# An antibody Fv on the strands of NapD

The surface this antibody Fv covers on the bacterial chaperone NapD is made almost entirely of β-strands. It offers hydrophobic side chains, exposed tyrosines, acidic groups and backbone available for hydrogen bonding. The structures here are models, so every binding effect drawn from them is a prediction, not a measurement.

The target sequence: MNISGVVVHTLPENAAALQEQIAALAGVEVHATQDDGRMVITIEDTPEIGPAETLMQVQNLPGVLSAAMIYNYCDE

The starting design: VH: QVQLVESGPALVKPTQTLTLTCSFSGFSSSIDEINVSWIRQPPGKALEWLALILIQNFKSYSSSLKTRLTISKDTSKSQVVLTMTNMDPVDTATYYCARLAQLEEGTPLTADLWGRGTLVTVSS VL: QPVLTQPPSASGTPGQRVTISCSGSSSNPRILGISWYQQVPGTAPKLLIYGNTKRASGVPDRFSGSKSATSASLAISGLQSEDEADYYCAALVVGDGIAYVFGGGTKLTVL

The two are predicted to dock like this:
């Protein structure tokens, strides 16, 4: 299991729509949100792409202000 | 040398609001880049997680206490602040702040550096 | 909130090996790696093990961590009288929020 934890920041008015778009990406789950447009997500490997490419997809979504990795965890 | 120190009142009356400060010294990075958690321990009892604040200012709270807790960073003072409202004698505990850090690539966030703790007694 | 379960007590005699278990009660939310802490009364917890098996700096190699699918264990070999303390497991947990959860603690007595 290979999981990266990421904090994503969006404008509050965009948060609900972006949460849906982000959760639709393969290997991505949204775990927690704040009223100010911040959320914590996890990114897992998929057979098609690695977590770095997935993070770039999140960062490039229109309305995402920032996405910062807080940890990565690899369980054999 | 890196260090965390908790400060706040030793005695609080029931119903009052507790404000605790965790001061960071000896760190090469801004506290904006540091993940922090508050943990408490009633005398003779288990450690209890209270709250955390991550980089990018994401905050999370213990579900049983979330309506009473607020965590924030004051970057200009290199401090993390915890506020707990409506204190009760059952809240008597030693309160700790700790850094949550990834110590090795591929490992999760871990509470690796702790303050010495500050005892808060809630009594009339 | 996810729960990490530890036995409330453990005991051993000097020179023996003791294990302390830590198990999660749920497959969701996810438990991301177990850490172990030693707490001598009147002091802050000290990190022993992180990431299930990694020893923190300065921790003797007679302390070791292991993991199975549903639980983790702290092992102390060559038990010494100064090992008498409280031991906590903890983990970063994600899946219904994000939290740093502690087990209930185990009081280790050296007989």
């Amino acid at each position: 299991m290979n999981i990266s934890g990421v904090v994503v920041h969006t404008l509050p008015e965009n948060a609900a729509a972006l949460q849906e778009q982000i959760a639709a990406l393969a290997g991505v789950e949204v775990h927690a949100t704040q009223d100010d447009g911040r959320m914590v997500i996890t990114i897992e490997d998929t057979p098609e792409i690695g977590p770095a490419e997935t993070l770039m997809q999140v960062q490039n979504l229109p309305g995402v202000l920032s996405a910062a990795m807080i940890y990565n965890y690899c369980d054999e | 040398q890196v260090q965390l120190v908790e400060s706040g009142p030793a005695l609080v009356k029931p119903t009052q609001t507790l404000t605790l400060t965790c001061s960071f010294s000896g760190f090469s990075s801004s506290i904006d880049e540091i993940n922090v958690s508050w943990i408490r321990q009633p005398p003779g009892k288990a450690l209890e997680w209270l709250a955390l604040i991550l980089i990018q200012n994401f905050k999370s709270y213990s579900s049983s206490l979330k309506t009473r807790l607020t965590i924030s960073k004051d970057t200009s003072k290199s401090q993390v602040v915890l506020t707990m409202t409506n204190m009760d004698p059952v809240d008597t505990a030693t309160y700790y702040c700790a850094r949550l850090a990834q110590l090795e690539e591929g490992t999760p966030l871990t509470a690796d550096l702790w303050g010495r703790g500050t005892l808060v007694t809630v009594s009339s | 909130q996810p729960v990490l379960t530890q036995p409330p007590s453990a005991s051993g005699t000097p020179g023996q090996r003791v294990t302390i278990s830590c198990s999660g009660s749920s497959s969701n939310p996810r438990i991301l790696g177990i850490s172990w802490y030693q707490q001598v009364p009147g002091t802050a917890p000290k990190l022993l093990i992180y990431g299930n098996t990694k020893r923190a700096s300065g921790v003797p190699d007679r302390f070791s961590g292991s993991k199975s699918a549903t639980s983790a264990s702290l092992a102390i070999s060559g038990l010494q009288s100064e090992d008498e303390a409280d031991y906590y497991c903890a983990a970063l947990v994600v899946g219904d929020g994000i939290a740093y959860v502690f087990g209930g603690g185990t009081k280790l007595t050296v007989l």

Binder residues carry HC for the heavy chain or LC for the light chain, and residues with no prefix belong to NapD. Numbering runs sequentially along each chain, without a standard antibody scheme.

## The light chain beside Y71 and Y73

LC N52, in CDR-L2, hydrogen bonds to Y73. How does predicted binding shift, if at all, with LC N52M? It doesn't shift appreciably, and the starting design stays. Methionine gives up the hydrogen bond and only grazes Y73, which suggests that the bond is worth little.

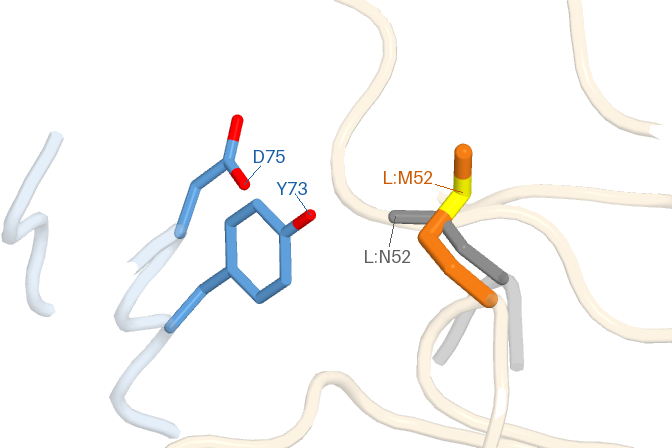
LC N52M near Y73 and D75, with the old side chain gray, the new one orange and target residues blue. In every panel, a dashed line is a polar contact in that particular model; the text follows the consensus of the predictions, so the two can differ.

LC L32, in CDR-L1, lies against Y71 and Y73, while LC V94, in CDR-L3, rests on H31. Do LC L32T and LC V94P together do anything to binding? Yes, they are predicted to weaken it. Proline keeps the H31 contact, but threonine hardly reaches the tyrosines, and LC R30 leaves I3. Poorer coverage of the rings is a plausible cause, though this mutant cannot separate the two changes.

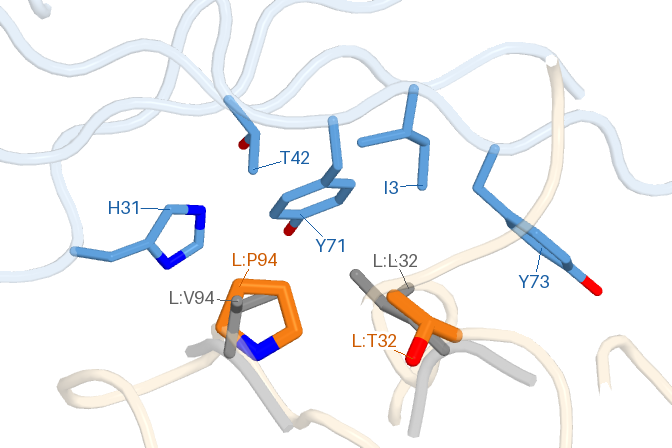
LC L32T and LC V94P with I3, H31, T42, Y71 and Y73.

## CDR-H2 and the loops around it

HC N57, in CDR-H2, only brushes Q34 and R38, and LC P29, in CDR-L1, has no lasting contact with NapD. Is the mutant with HC N57D and LC P29I predicted to bind more strongly? Yes, much more strongly, and it becomes the best design so far with both changes carried forward.

The contacts do not explain the gain, since aspartate touches as lightly as asparagine did and isoleucine stays off the target. A negative charge near R38 may help, or CDR-L1 may settle better without proline, but neither change can claim the credit alone.

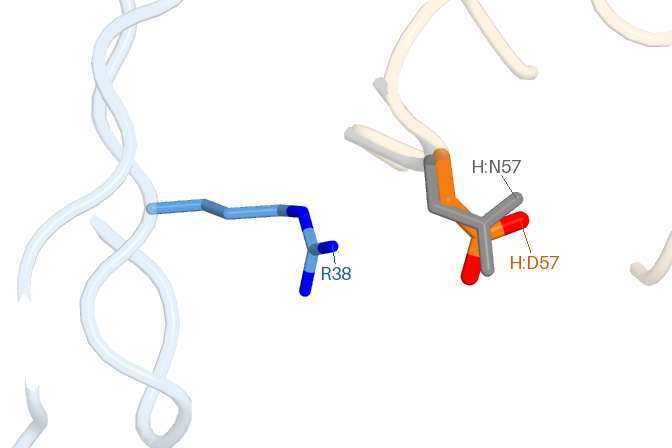
HC N57D beside R38.

HC D57 now skims Q34 and R38, while HC L109, in CDR-H3, sits against I70 and Y71. Is the pairing of HC D57T and HC L109F enhancing, neutral or detrimental for predicted affinity? Strongly detrimental. Both new residues keep the old contacts, but LC I98 loses V40. The bulkier ring may nudge the binder out of place, or the missing charge may matter.

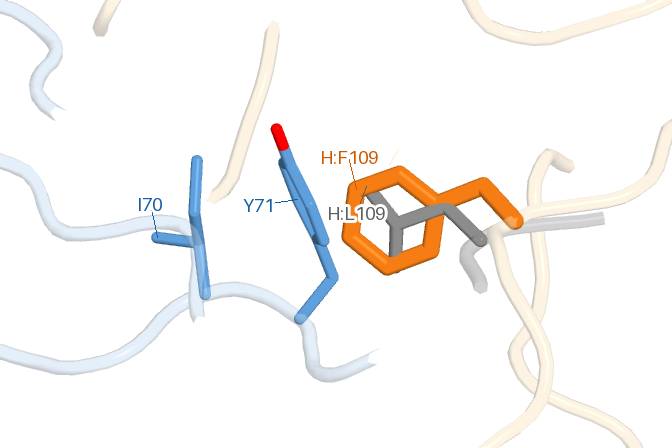
HC L109F against I70 and Y71.

LC R30, in CDR-L1, forms salt bridges with E29 and E44. Is LC R30W a gain or a loss for binding? Seemingly a large loss, as modelled. Tryptophan finds no stable partner, and farther away HC F58 loses T33 and HC L109 loses I70. The acidic patch probably needs a positive charge, whose pull may also help seat the whole Fv.

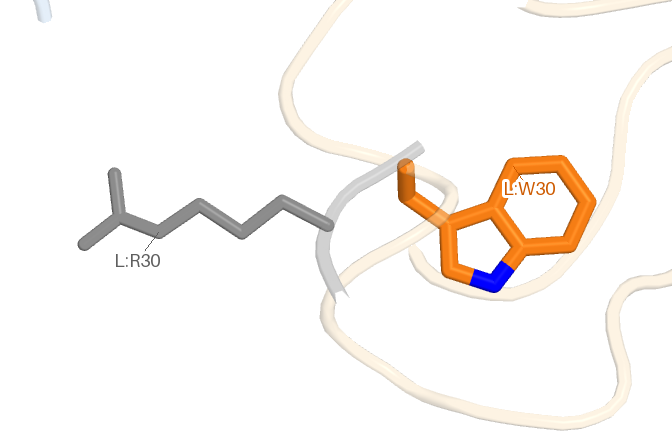
LC R30W, with the old binder laid onto the new pose and no target residue close enough to draw.

HC K59, in CDR-H2, makes a backbone hydrogen bond with Q34. Does HC K59H shift predicted binding either way? It stays about level, and lysine is kept. Histidine preserves the bond and also leans on Q34. A backbone interaction can survive a side-chain swap, which may be why the change matters so little.

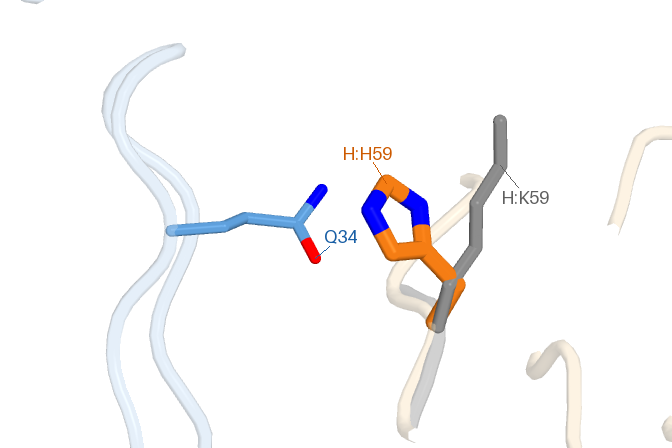
HC K59H beside Q34.

HC I55, in the same loop, makes only glancing contact with V7, A68 and M69. Does HC I55Y do anything to binding? Yes, it is predicted to strengthen it, and this mutant becomes the best design so far. Tyrosine lies against I70 and hydrogen bonds to the M69 backbone, while HC D57 gains a backbone hydrogen bond with Q34. The longer aromatic side chain probably covers surface that isoleucine could not reach.

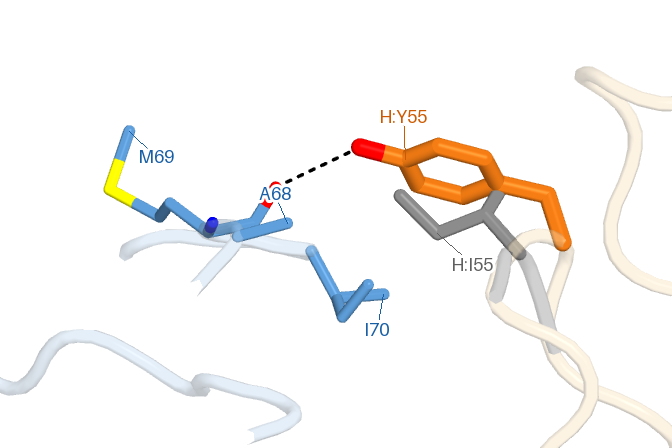
HC I55Y with A68, M69 and I70.

## CDR-L3 and CDR-L1

LC G97, in CDR-L3, shares a backbone-to-backbone hydrogen bond with H31. Is LC G97S predicted to bind more strongly? No, it appears to bind more weakly. The bond disappears and serine only skims H31 and A32. HC Y55 loses I70 and LC I98 loses V40, and new contacts by HC L54, HC Q56 and LC R30 do not compensate. Glycine probably allows a close approach or a backbone shape that a side chain disturbs.

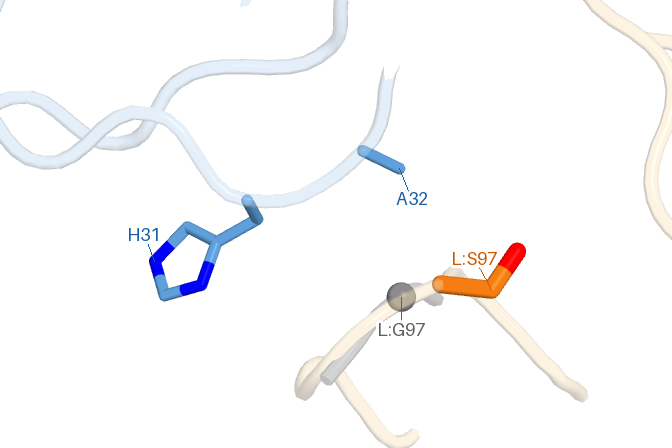
LC G97S near H31 and A32.

LC L32 still covers Y71 and Y73. How should the predicted effect of LC L32P be classed: enhancing, neutral or detrimental? Detrimental, by a wide margin. Proline keeps both tyrosines and even adds a backbone hydrogen bond with Y73, so its own contacts do not account for the result. Elsewhere HC L54 gains I70, but HC D57 loses its bond to Q34 and HC F58 loses T33. The rigid ring may reshape the loop and tilt the binder.

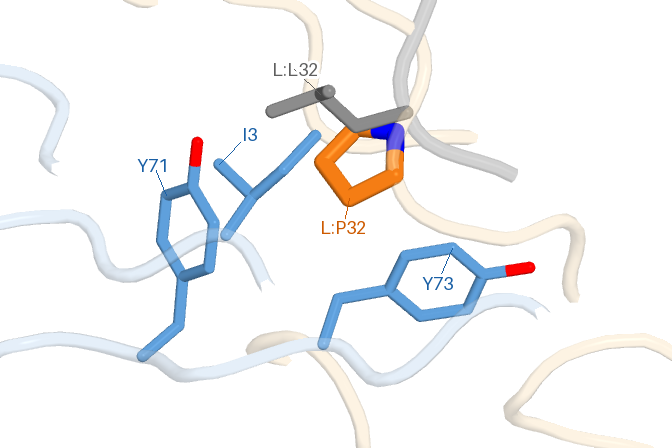
LC L32P with I3, Y71 and Y73.

Is LC L32Y, which puts an aromatic ring in place of that leucine between Y71 and Y73, a gain or a loss? The prediction is a loss. The new tyrosine holds no consistent contact with NapD. HC L54 picks up I70, but HC Y55, HC Q56 and LC I98 lose I70, A68 and V40 respectively. With threonine, proline and tyrosine all appearing in poorer mutants, this spot seems to suit leucine's size and shape.

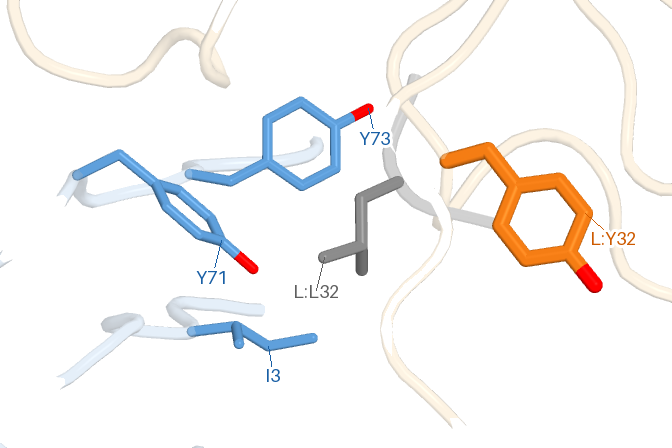
LC L32Y with I3, Y71 and Y73.

## CDR-H3 and its neighbors along the strands

HC P108, in CDR-H3, rests against Y73. Which way, if any, does binding shift with HC P108R? It is predicted to shift sharply downward. Arginine touches both tyrosines and hydrogen bonds to Y71, but LC L32 loses Y71, HC Y55 loses I70 and HC Q56 loses A68. Although HC L54 and LC V94 gain contacts, the long charged side chain probably crowds a space that other binder residues already use.

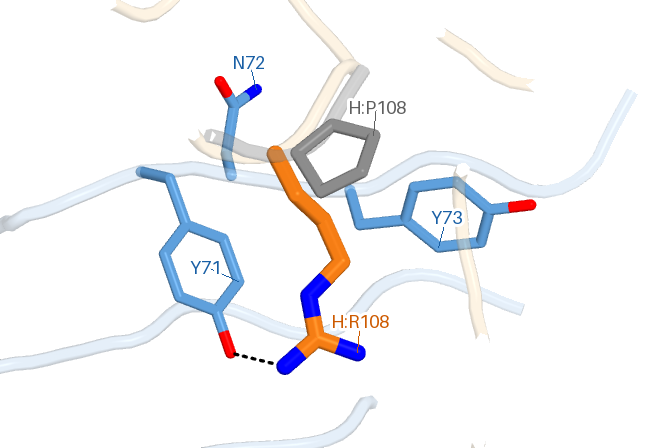
HC P108R with Y71, N72 and Y73.

HC G106 hydrogen bonds through its backbone to N72 and C74, as LC G97 does to H31. Do HC G106D and LC G97Y together affect binding at all? Yes, they weaken it greatly in the prediction. Aspartate still bonds to N72 and C74 and presses against C74, whereas tyrosine loses the H31 bond and just grazes A32. HC L109 also leaves I70, and the salt bridge from LC K67 to D75 breaks. The result fits the serine mutant at LC 97, but the share due to HC G106D is unknown.

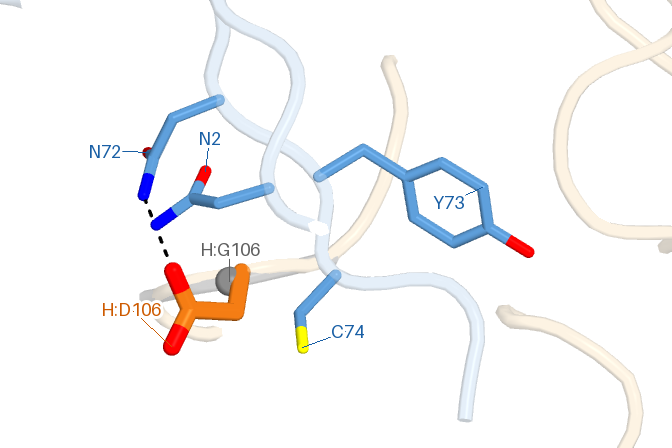
HC G106D with N2, N72, Y73 and C74.

HC Q102 lies against Y71 and hydrogen bonds to N72, including its backbone. Is HC Q102S expected to bind more strongly? No, it appears comparable, and glutamine stays. Serine no longer engages the target, HC Y55 and HC G106 lose their bonds to M69 and N72, and HC L109 leaves I70, while LC R30 regains I3. The contacts alone do not explain this tolerance. Surface hydrogen bonds may earn little because water can replace them.

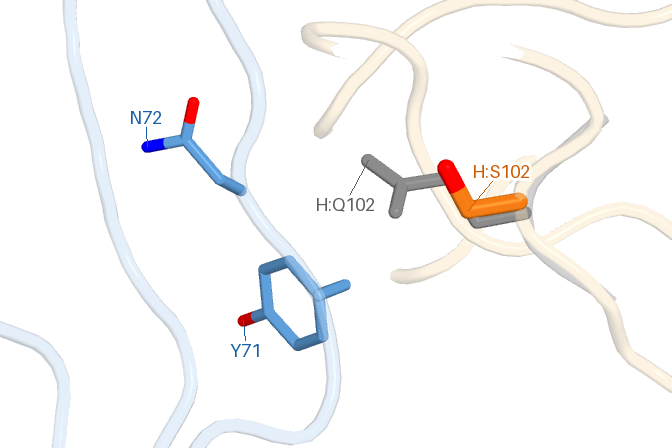
HC Q102S near Y71 and N72.

HC D57 makes a backbone hydrogen bond with Q34 and sits near the like-charged D36, while LC I98 covers V40. Are HC D57N and LC I98V together enhancing, neutral or detrimental for modelled affinity? Detrimental. Asparagine removes the like-charge pairing but only brushes Q34 and R38, the shorter valine falls out of touch with V40, and HC Y55 loses its M69 bond. Either change could be responsible.

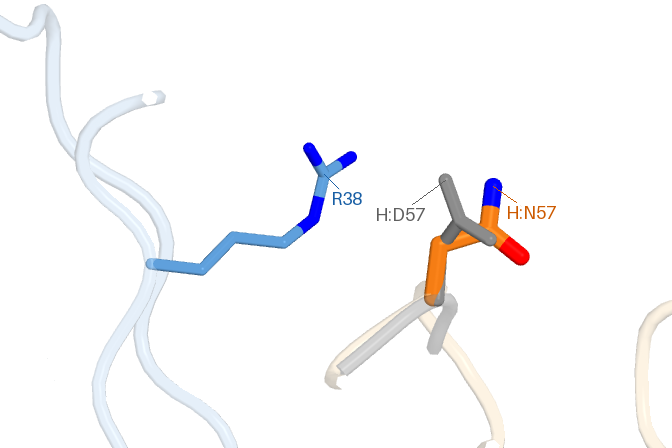
HC D57N beside R38.

HC L109 nestles against I70 and Y71. Does HC L109K look like a gain or a loss? It looks like a large predicted loss. The mutant cannot be placed on NapD with confidence, so its contacts are uncertain. Burying a charge against hydrophobic side chains is probably costly, and since the phenylalanine mutant also fares badly, albeit with a second change, the site may be particular about shape too.

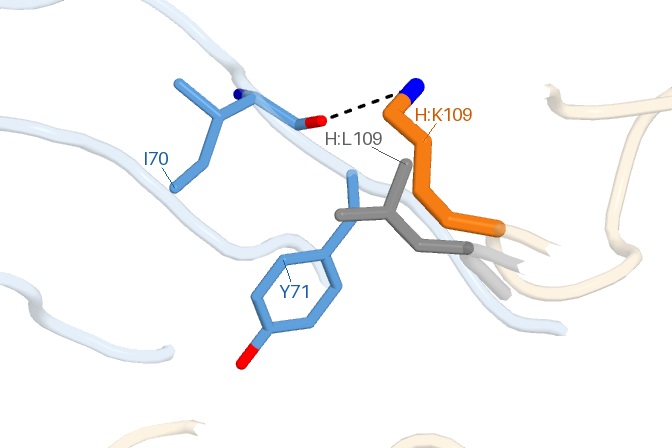
HC L109K with I70 and Y71.

HC P108 still rests on Y73. How does predicted binding shift, if at all, with HC P108G? It shifts upward, making this the best design so far. Glycine gives up Y73 and forms a backbone-to-backbone hydrogen bond with N72, as HC T107 loses its own. LC R30 regains I3, while HC Y55 loses its M69 bond and HC L109 leaves I70.

Unlike proline, glycine has a backbone NH to donate, and unlike arginine, it adds no bulk. That probably lets the loop lie more comfortably along the target strand.

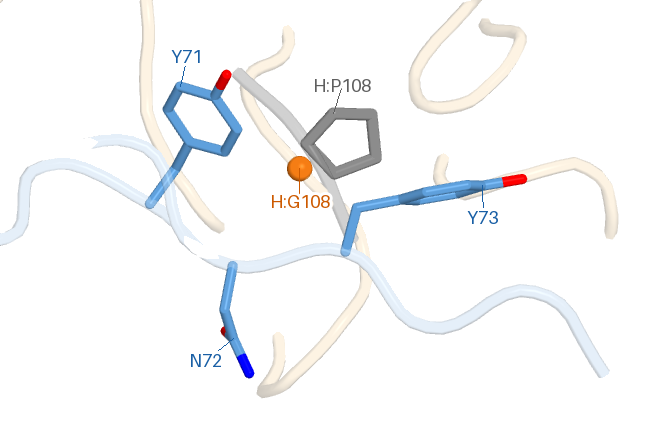
HC P108G with Y71, N72 and Y73.

LC A99, in CDR-L3, has no regular contact with NapD. Does LC A99S do anything to binding? Not really: it is predicted to be neutral, and alanine is kept. Serine also stays clear of the target, so its hydroxyl presumably has little to offer the interface.

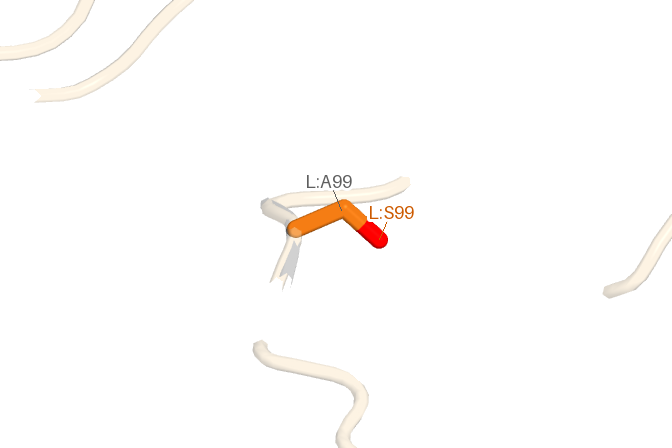
LC A99S, with no target residue close enough to draw.

## What NapD asks of a binder

The best design overall carries HC I55Y, HC N57D, HC P108G and LC P29I. It is predicted to bind far better than the starting design, and its interface is modelled with confidence.

Its sequence: VH: QVQLVESGPALVKPTQTLTLTCSFSGFSSSIDEINVSWIRQPPGKALEWLALILYQDFKSYSSSLKTRLTISKDTSKSQVVLTMTNMDPVDTATYYCARLAQLEEGTGLTADLWGRGTLVTVSS VL: QPVLTQPPSASGTPGQRVTISCSGSSSNIRILGISWYQQVPGTAPKLLIYGNTKRASGVPDRFSGSKSATSASLAISGLQSEDEADYYCAALVVGDGIAYVFGGGTKLTVL

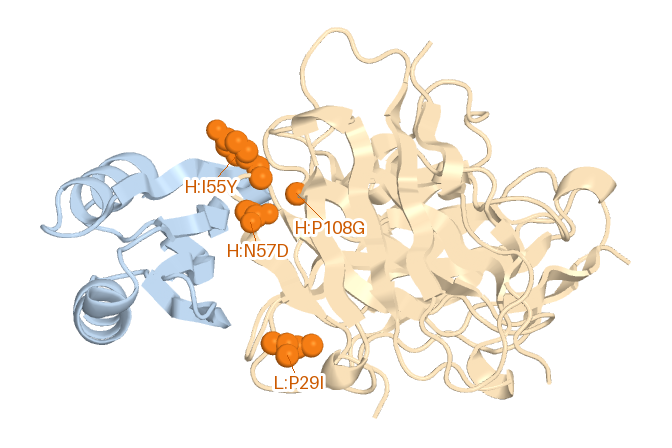
The whole final complex, with NapD pale blue, the binder pale orange and the side chains that differ from the start as orange spheres.

The predictions favor hydrophobic side chains sized to their sites: leucine at LC 32 against Y71 and Y73, leucine at HC 109 against Y71, and tyrosine at HC 55 over A68 and I70. HC F58 spreads across V7, A32 to Q34 and R38 to V40, though no mutant tests it. At LC 30, arginine is favored for the acidic E29 and E44.

Where loops pair with target backbone, the predictions favor glycine, at LC 97 opposite H31 and at HC 108 opposite N72. HC G106, HC D57, LC I29 and LC I98 also belong to the favored design, but their effects are never isolated. LC 52, LC 99, HC 59 and HC 102 each tolerate the substitution tried.

The predictions argue against trading the charge at LC 30 for an aromatic ring, putting a charge at HC 109, adding bulk at HC 108 or LC 97, and placing proline or tyrosine at LC 32. They also give little reward to a new local contact that comes at the expense of the fit elsewhere on the strands.